# Side-chain requirements of a nanobody directed at ribosomal protein mS25

The surface covered by the nanobody on small ribosomal subunit protein mS25, from Neoptera, consisted of strands and adjoining loops on which nonpolar side chains lay beside charged ones. All structures and effects described here were obtained by computation and not by experiment.

Target sequence: MPFMKGKAPIRRTLRYLEAGGLILKERVKVFCVNYNVFGDHHKGARDFVFWHLPQIQYKNPSVQVVTLTNMTPSPYITCFFDTGERMLIDIDSKTKEEVHAHLKKVICKSEYVTHLTPHTIINFP

Starting nanobody: QVQLQESGGGLVQPGGSLRLSCAASGSTLSSYIVGWYRQPPGKQREWVATILPNGNTFYADSVKGRFAISRDNAKNTVYLQMNDLKPEDTAVYYCNALQGSRESWGQGTQVTVSS

In silico complex, binder last:
């Protein structure tokens, strides 16, 4: 069960880890989530980290998954590619479902990629 | 706004070593993602190495095993230790600091590896 009991997270079963998650693009090397442990506009990011991040880590064993807490006033995700290019994904005030849906659109493998134009990588500053 | 100043560049023989420094002022680097980039003569800027606030590092394939990035939060400085230097490492080296949408670049330091 993916619930917290007291101060410790409930152990995640293999069934839970396999049931969800996202398959990130092959060139993603680091998946970094910044969020604060307080503040309503961080709630979606906290929920995403609790519910979905373990599944992403399980499904993408070659990706370095990192959380950075209480370092910035608003939450965001920074993805690093093997080229050193970076993508910033603003998740301020988003629900965990909105975060998941947006990530699926912008940073995950397309199941129909073999005959499509190469994806444009957004290079953030 | 953080300001960055690189130092430690110079002329070195192949196989030699240099240590670059990226000193920050105006803000602490402890929460910044810091990277080194380089621009070889007549070429586009390319990524070299990155260090995260938690200390995790990653490198371009061309420098892996030869270069090491490190962070000293007490000195508000990030270093790039460059070993076994090759003529193709000749470039202007730039420090980059990133925190969310905030990004700062240094002015660069020249590294020349003479054959």
């Amino acid at each position: 069960m993916p619930f917290m009991k007291g101060k410790a997270p409930i152990r995640r079963t293999l069934r839970y880890l396999e049931a969800g998650g996202l398959i990130l693009k092959e060139r993603v090397k680091v998946f970094c989530v910044n969020y604060n442990v307080f503040g309503d506009h961080h709630k979606g990011a906290r929920d995403f980290v609790f519910w979905h991040l373990p599944q992403i880590q399980y499904k993408n064993p070659s990706v370095q998954v990192v959380t950075l807490t209480n370092m910035t006033p608003s939450p965001y995700i920074t993805c690093f590619f093997d080229t050193g290019e970076r993508m910033l994904i603003d998740i301020d005030s988003k629900t965990k479902e909105e975060v998941h849906a947006h990530l699926k659109k912008v940073i995950c493998k397309s199941e129909y990629v073999t005959h499509l134009t190469p994806h444009t990588i957004i290079n953030f500053p | 706004q953080v300001q960055l100043q690189e130092s430690g560049g110079g002329l070195v023989q192949p196989g030699g070593s240099l240590r670059l420094s990226c000193a920050a002022s105006g803000s602490t680097l402890s929460s910044y993602i810091v990277g080194w980039y380089r621009q070889p003569p007549g070429k586009q800027r390319e990524w070299v190495a990155t260090i995260l606030p938690n200390g995790n590092t990653f490198y371009a394939d061309s420098v892996k095993g030869r270069f090491a990035i490190s962070r000293d939060n007490a000195k508000n400085t990030v270093y790039l230790q460059m070993n076994d230097l090759k003529p193709e490492d000749t470039a202007v080296y730039y420090c980059n600091a990133l925190q969310g949408s905030r990004e700062s670049w240094g002015q660069g330091t020249q590294v020349t590896v003479s054959s």

Residues were numbered sequentially along each chain, not by an antibody scheme. Each mutant was compared with its parent, the best design at that point.

## 1. Ser31Thr

Ser31, in the binder's CDR1, rested against target Met71 and was replaced by threonine. Predicted binding was on a par with the parent, which was retained. Thr31 met the same methionine, so its extra methyl group apparently added little.

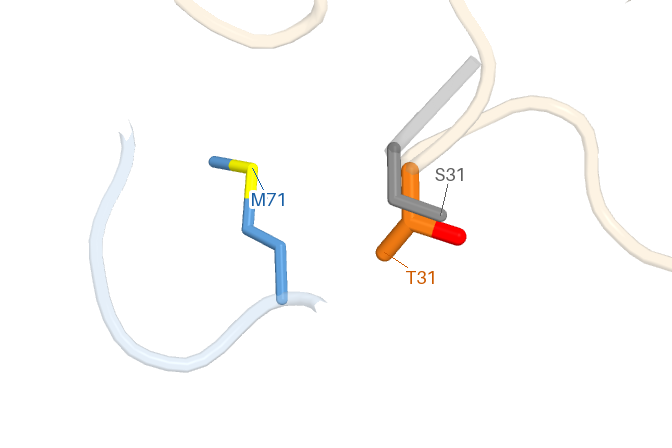
Ser31Thr, with the old side chain in gray, the new one in orange and target Met71 in blue. Only one of the repeated predictions is pictured each time, with dashes for its possible hydrogen bonds; some don't hold up in repeat predictions, and the text doesn't count them.

## 2. Phe58Leu

Leucine replaced CDR2 residue Phe58, which lay against target Val30 and Phe80. Modelled binding was impaired, and the edit was dropped. Leu58 kept Val30 but lost Phe80, suggesting that it covered this nonpolar patch less well than the ring.

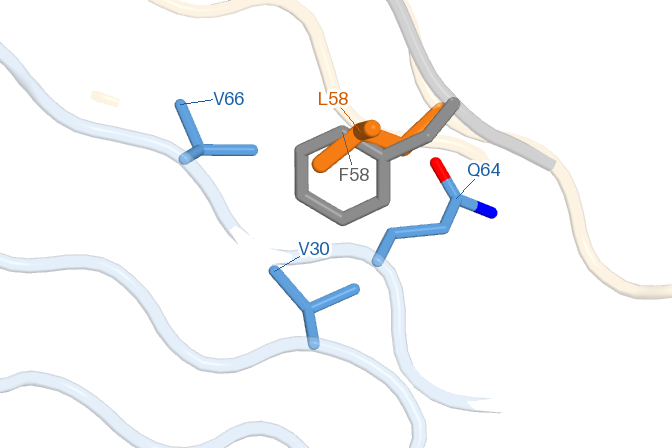
Phe58Leu near target Val30, Gln64 and Val66, with the old binder superposed on the new pose.

## 3. Leu98Phe

In CDR3, Leu98 leaned on target Arg86 and was changed to phenylalanine. The predicted effect was an increase in binding, and this mutant became the parent. Phe98 retained Arg86 and also reached target Thr78 and Phe80. Its broad ring probably bridged the arginine and the neighbouring strand surface.

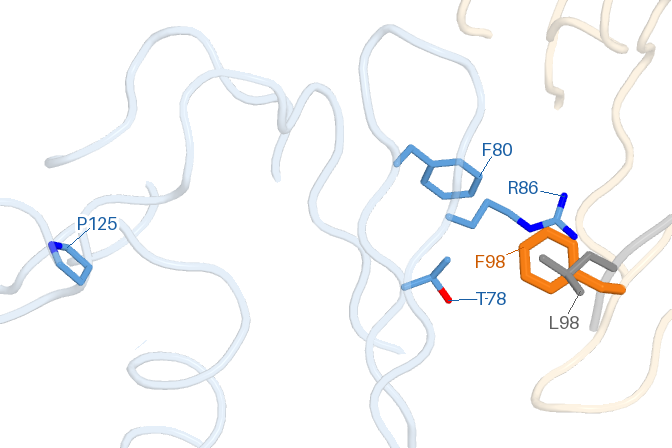
Leu98Phe with target Thr78, Phe80, Arg86 and Pro125.

## 4. Phe58Ile

Binder Phe58, which in the new parent contacted only target Val30, was changed to isoleucine. The prediction was a loss of binding, so the parent stood. Ile58 still touched Val30, but binder Ser31 parted from target Met71. Branching close to the backbone may have altered how the nanobody sat.

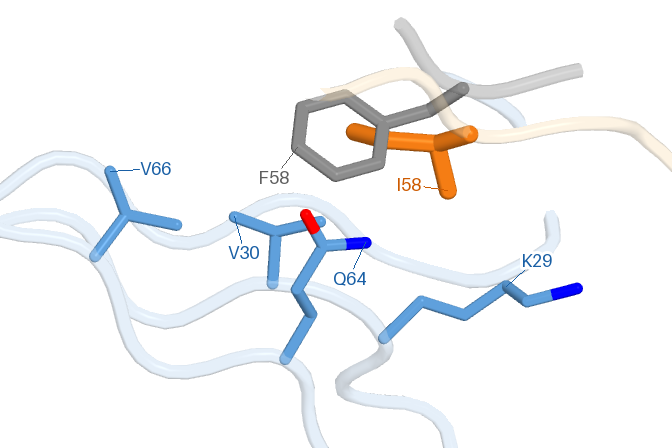
Phe58Ile with target Lys29, Val30, Gln64 and Val66.

## 5. Gln99Asn

Gln99 of CDR3, in contact with target Thr72, was shortened to asparagine. The mutant was computed to bind less well and was discarded. Asn99 exchanged Thr72 for a backbone hydrogen bond with target Tyr76, while binder Phe98 left target Thr78 and Phe80 for Leu88. The shorter side chain seemed to have shifted the loop unfavourably.

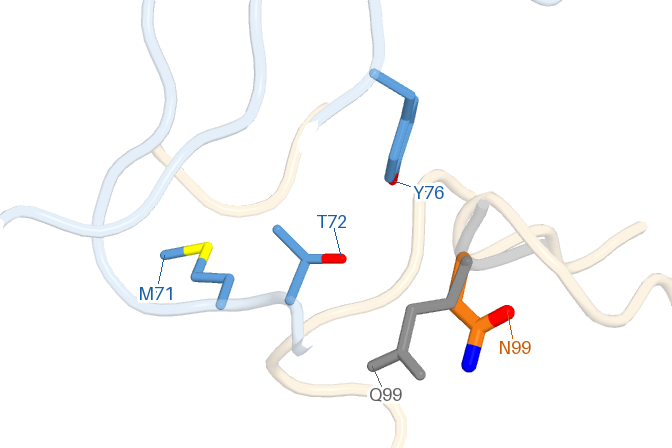
Gln99Asn with target Met71, Thr72 and Tyr76.

## 6. Phe98Ala

Alanine replaced binder Phe98, which spanned target Thr78, Phe80 and Arg86. Predicted binding decreased, and phenylalanine was kept. Ala98 only grazed Arg86. A close approach between binder Lys64 and target Lys29, both positive, also disappeared, but this apparently did not make up for the lost packing.

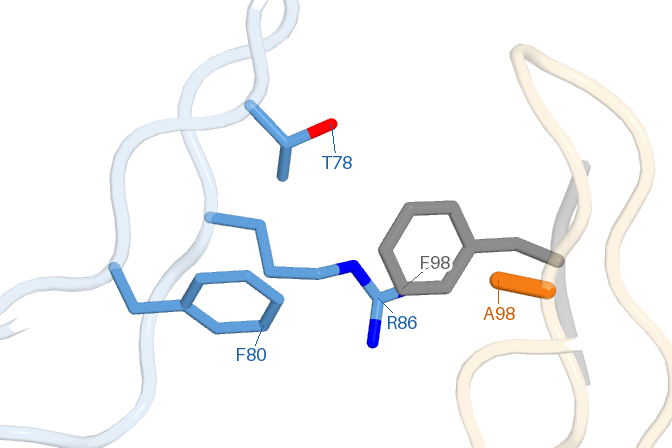
Phe98Ala with target Thr78, Phe80 and Arg86.

## 7. Leu52Asn and Gly100Asp

This mutant placed asparagine at Leu52 of CDR2, which touched target Val66, and aspartate at Gly100 of CDR3, which made a backbone hydrogen bond with target Tyr76. A large loss of binding was predicted, and neither edit was kept. The binder could not be placed reliably, so its new contacts were unknown. Either a polar group on a nonpolar patch or the added charge could have been responsible.

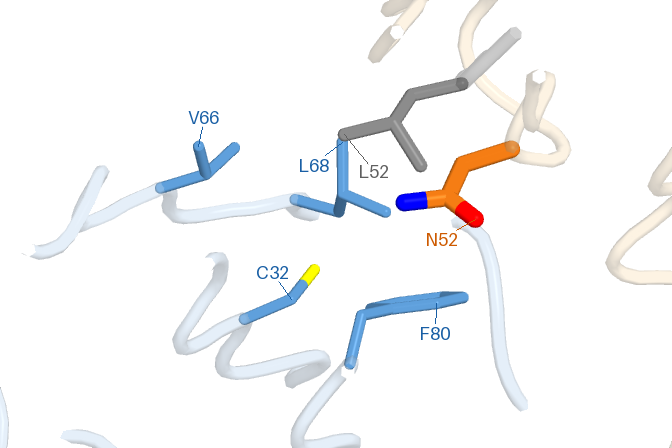
Leu52Asn with target Cys32, Val66, Leu68 and Phe80.

## 8. Phe58Met

Binder Phe58, resting on target Val30, was exchanged for methionine. Binding was impaired in the model, and the parent remained. Met58 reached both Val30 and Phe80 on the target, but binder Phe98 lost its own contact with Phe80. A flexible chain appeared to be a poor substitute for a rigid ring, even with the Lys64 repulsion relieved.

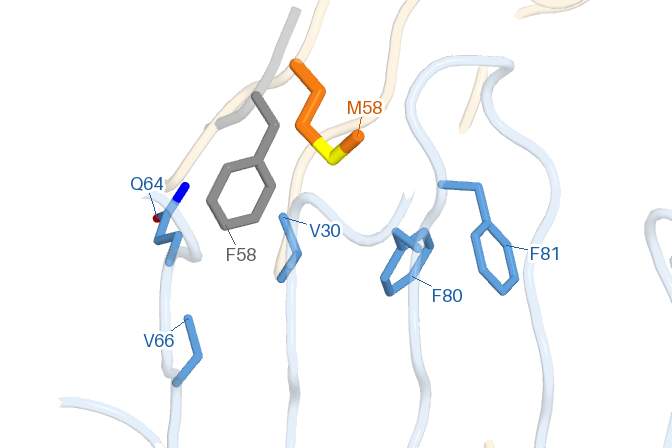
Phe58Met with target Val30, Gln64, Val66, Phe80 and Phe81.

## 9. Ser101Tyr

Ser101 of CDR3, which only brushed target Leu88, was enlarged to tyrosine. The computed change in binding was an increase, and the edit joined Leu98Phe in the parent. Tyr101 lay against Leu88 and hydrogen-bonded to target Asp90, and binder Lys64 no longer crowded target Lys29. A ring tipped with a hydroxyl probably suited this pairing of nonpolar and acidic neighbours.

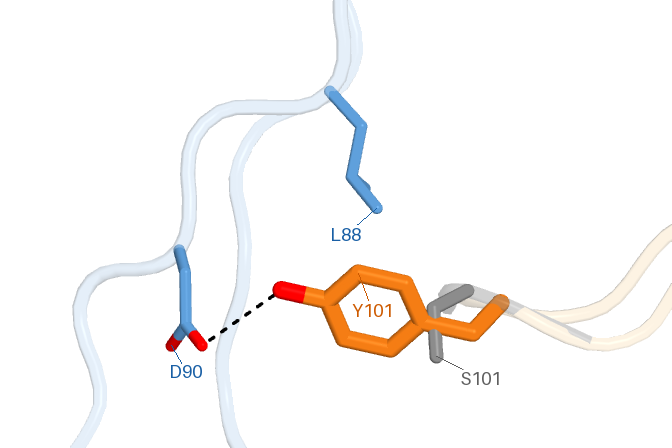
Ser101Tyr with target Leu88 and Asp90.

## 10. Phe58Leu

Leucine was again substituted for binder Phe58, which in the Tyr101 parent touched target Val30 and Phe80. Predicted binding fell below that of the parent, and the mutant was set aside. Leu58 held both contacts, but binder Leu52 lost Phe80. The ring may therefore have supported the surrounding packing as well as its own.

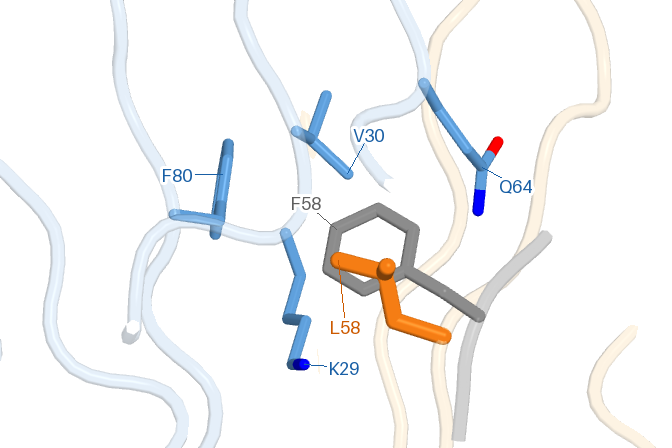
Phe58Leu with target Lys29, Val30, Gln64 and Phe80.

## 11. Phe98Glu

Glutamate replaced binder Phe98, whose ring met target Thr78, Phe80 and Arg86. Modelled binding was severely impaired, and the edit was rejected. Glu98 formed a salt bridge with Arg86 but gave up the ring's packing. Other contacts were rearranged: binder Tyr37 and Thr50 gained partners, whereas Trp47, Asn56 and Gln99 lost them. The charge pair probably could not repay the lost packing and the cost of stripping water from a carboxylate.

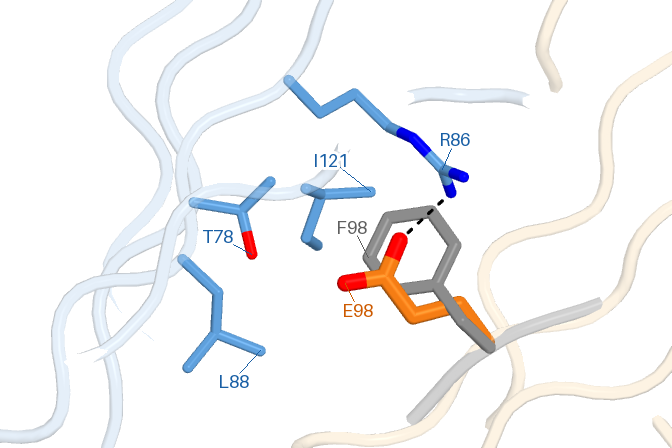
Phe98Glu near target Thr78, Arg86, Leu88 and Ile121, with the old binder superposed on the new pose.

## 12. Ser31Thr and Gly100Leu

Binder Ser31, against target Met71, became threonine, and binder Gly100, with its backbone hydrogen bond to target Tyr76, became leucine. A gain in binding was predicted, and both edits were carried forward.

Thr31 stayed on Met71, while Leu100 traded the hydrogen bond for packing against target Tyr76, Leu88, Asp90 and Ile121. Binder Tyr37 and Asn96 regained hydrogen bonds to target Arg86, Phe98 took over Leu88 from Tyr101, and Asn56 lost its bond to target Gln64. The earlier neutrality of Ser31Thr suggested that the gain came from leucine filling a largely nonpolar site, although Gly100Leu was never tested alone.

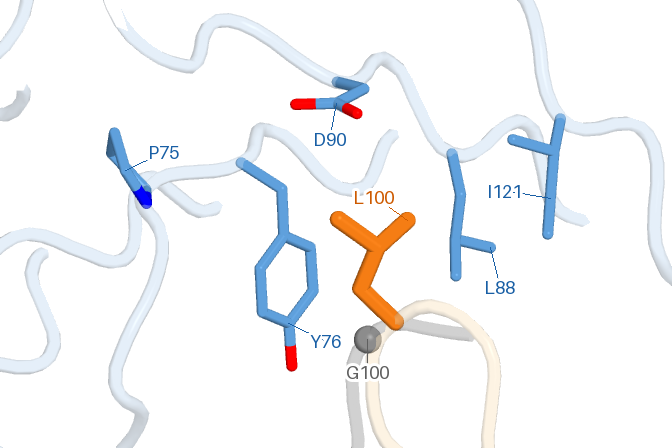
Gly100Leu near target Pro75, Tyr76, Leu88, Asp90 and Ile121, with the old binder superposed on the new pose.

## 13. Phe58Tyr

This edit added a hydroxyl to binder Phe58, which sat on target Val30 and Phe80. The mutant was expected to bind more weakly and was not adopted. Tyr58 kept Val30 and both touched and hydrogen-bonded to target Gln64, but it left Phe80, and binder Gln99 left target Thr72. The hydroxyl may have drawn the ring off its nonpolar seat.

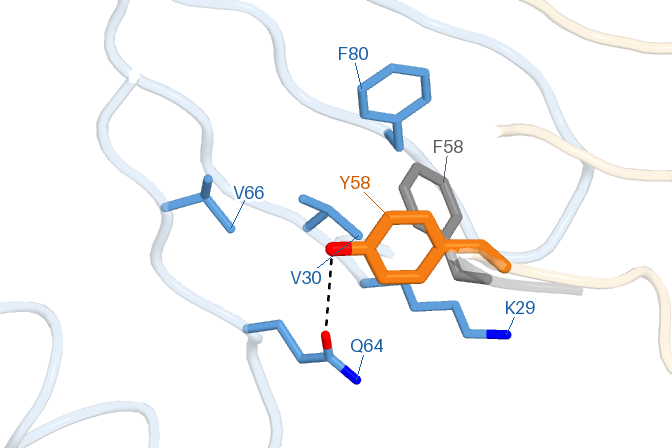
Phe58Tyr with target Lys29, Val30, Gln64, Val66 and Phe80.

## 14. Ser30Asn and Arg102Ser

Ser30 of CDR1 became asparagine and Arg102 of CDR3 became serine; neither had held a lasting contact with the target. Essentially no change in binding was predicted, and the parent was kept. The new residues were equally unengaged, which probably explained the tolerance.

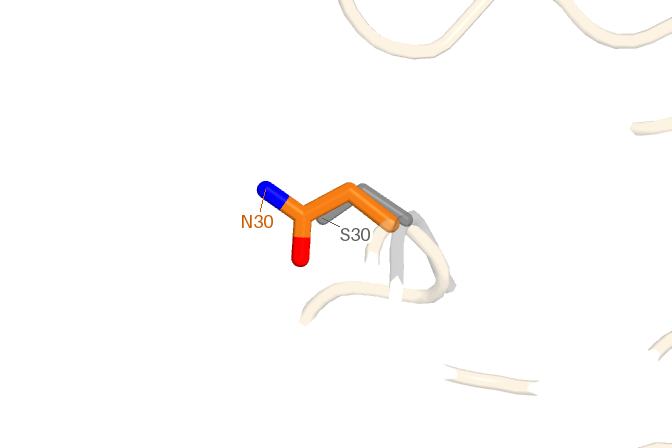
Ser30Asn, with no target residue near enough to be drawn.

## 15. Thr28Ser and Ser30Asn

Thr28 and Ser30, CDR1 residues without a stable target partner, were changed to serine and asparagine. Computed binding roughly matched that of the parent, which stayed in place. Neither replacement engaged the target, consistent with this stretch lying outside the interface.

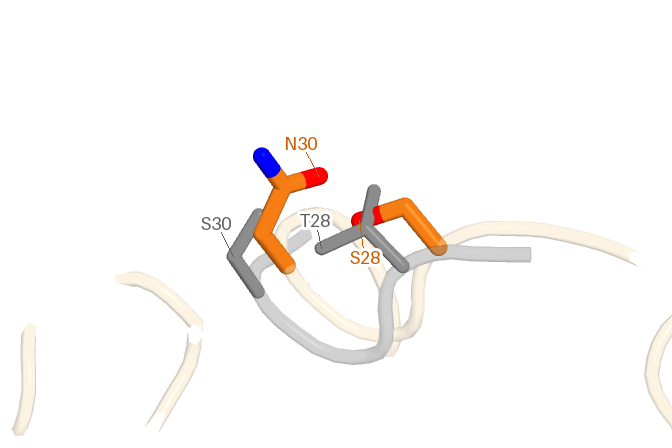
Thr28Ser and Ser30Asn, with no target residue near enough to be drawn.

## 16. Pro53Val

Valine replaced Pro53 of CDR2, which lay against target Leu68 and Met71. The prediction was a large loss of binding, and proline was retained. Val53 touched the same residues, but binder Thr31 lost target Met71 and Gln99 lost target Thr72. These changes hardly explained the size of the effect; proline's constrained backbone may have held CDR2 in shape.

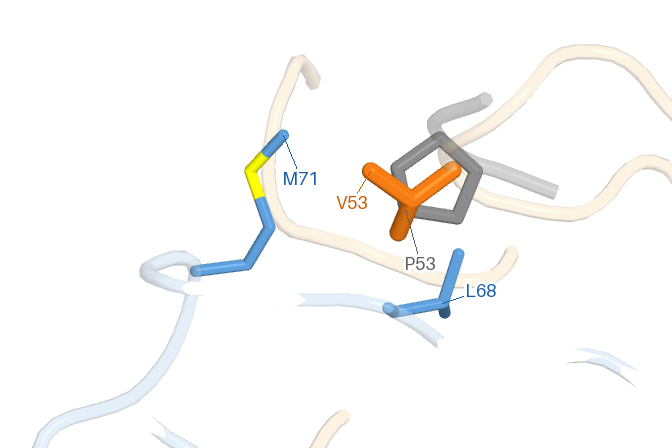
Pro53Val with target Leu68 and Met71.

## The resulting design and the preferences of the target

The best design was mutant 12, carrying Ser31Thr, Leu98Phe, Gly100Leu and Ser101Tyr. It was predicted to bind far better than the starting nanobody, and its interface was modelled with confidence.

Final sequence: QVQLQESGGGLVQPGGSLRLSCAASGSTLSTYIVGWYRQPPGKQREWVATILPNGNTFYADSVKGRFAISRDNAKNTVYLQMNDLKPEDTAVYYCNAFQLYRESWGQGTQVTVSS

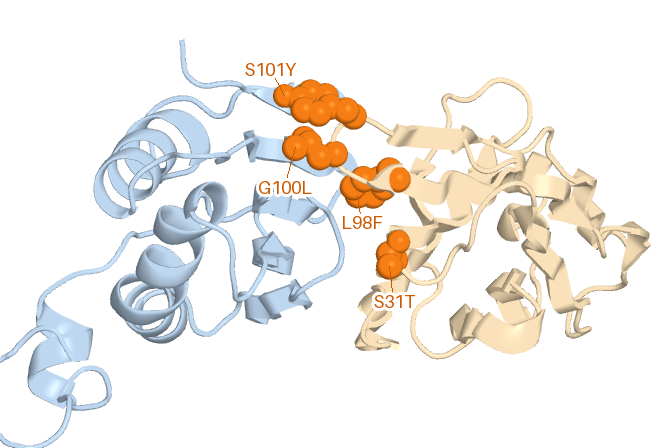
The final complex, with the target in pale blue, the binder in pale orange and the side chains that differ from the start as orange spheres.

The predictions favoured bulky, largely nonpolar side chains in CDR3: phenylalanine at 98 over target Thr78, Phe80, Arg86 and Leu88; tyrosine at 101, finally hydrogen-bonded to target Asp90 and Asn123; and probably leucine at 100, against target Tyr76, Leu88 and Ile121. In CDR2 they favoured keeping Pro53 and the unmodified ring of Phe58. Binder Tyr37, Asn96 and Glu103 supplied polar partners for target Arg86, although their contribution was not tested. Binder positions 28, 30, 31 and 102 tolerated the edits tried.

The predictions argued against a small or acidic residue at 98, shortening Gln99, replacing Phe58 with a non-aromatic side chain or tyrosine, and combining Asn52 with Asp100. A new hydrogen bond or salt bridge did not improve modelled binding when it came at the expense of aromatic packing on target Phe80.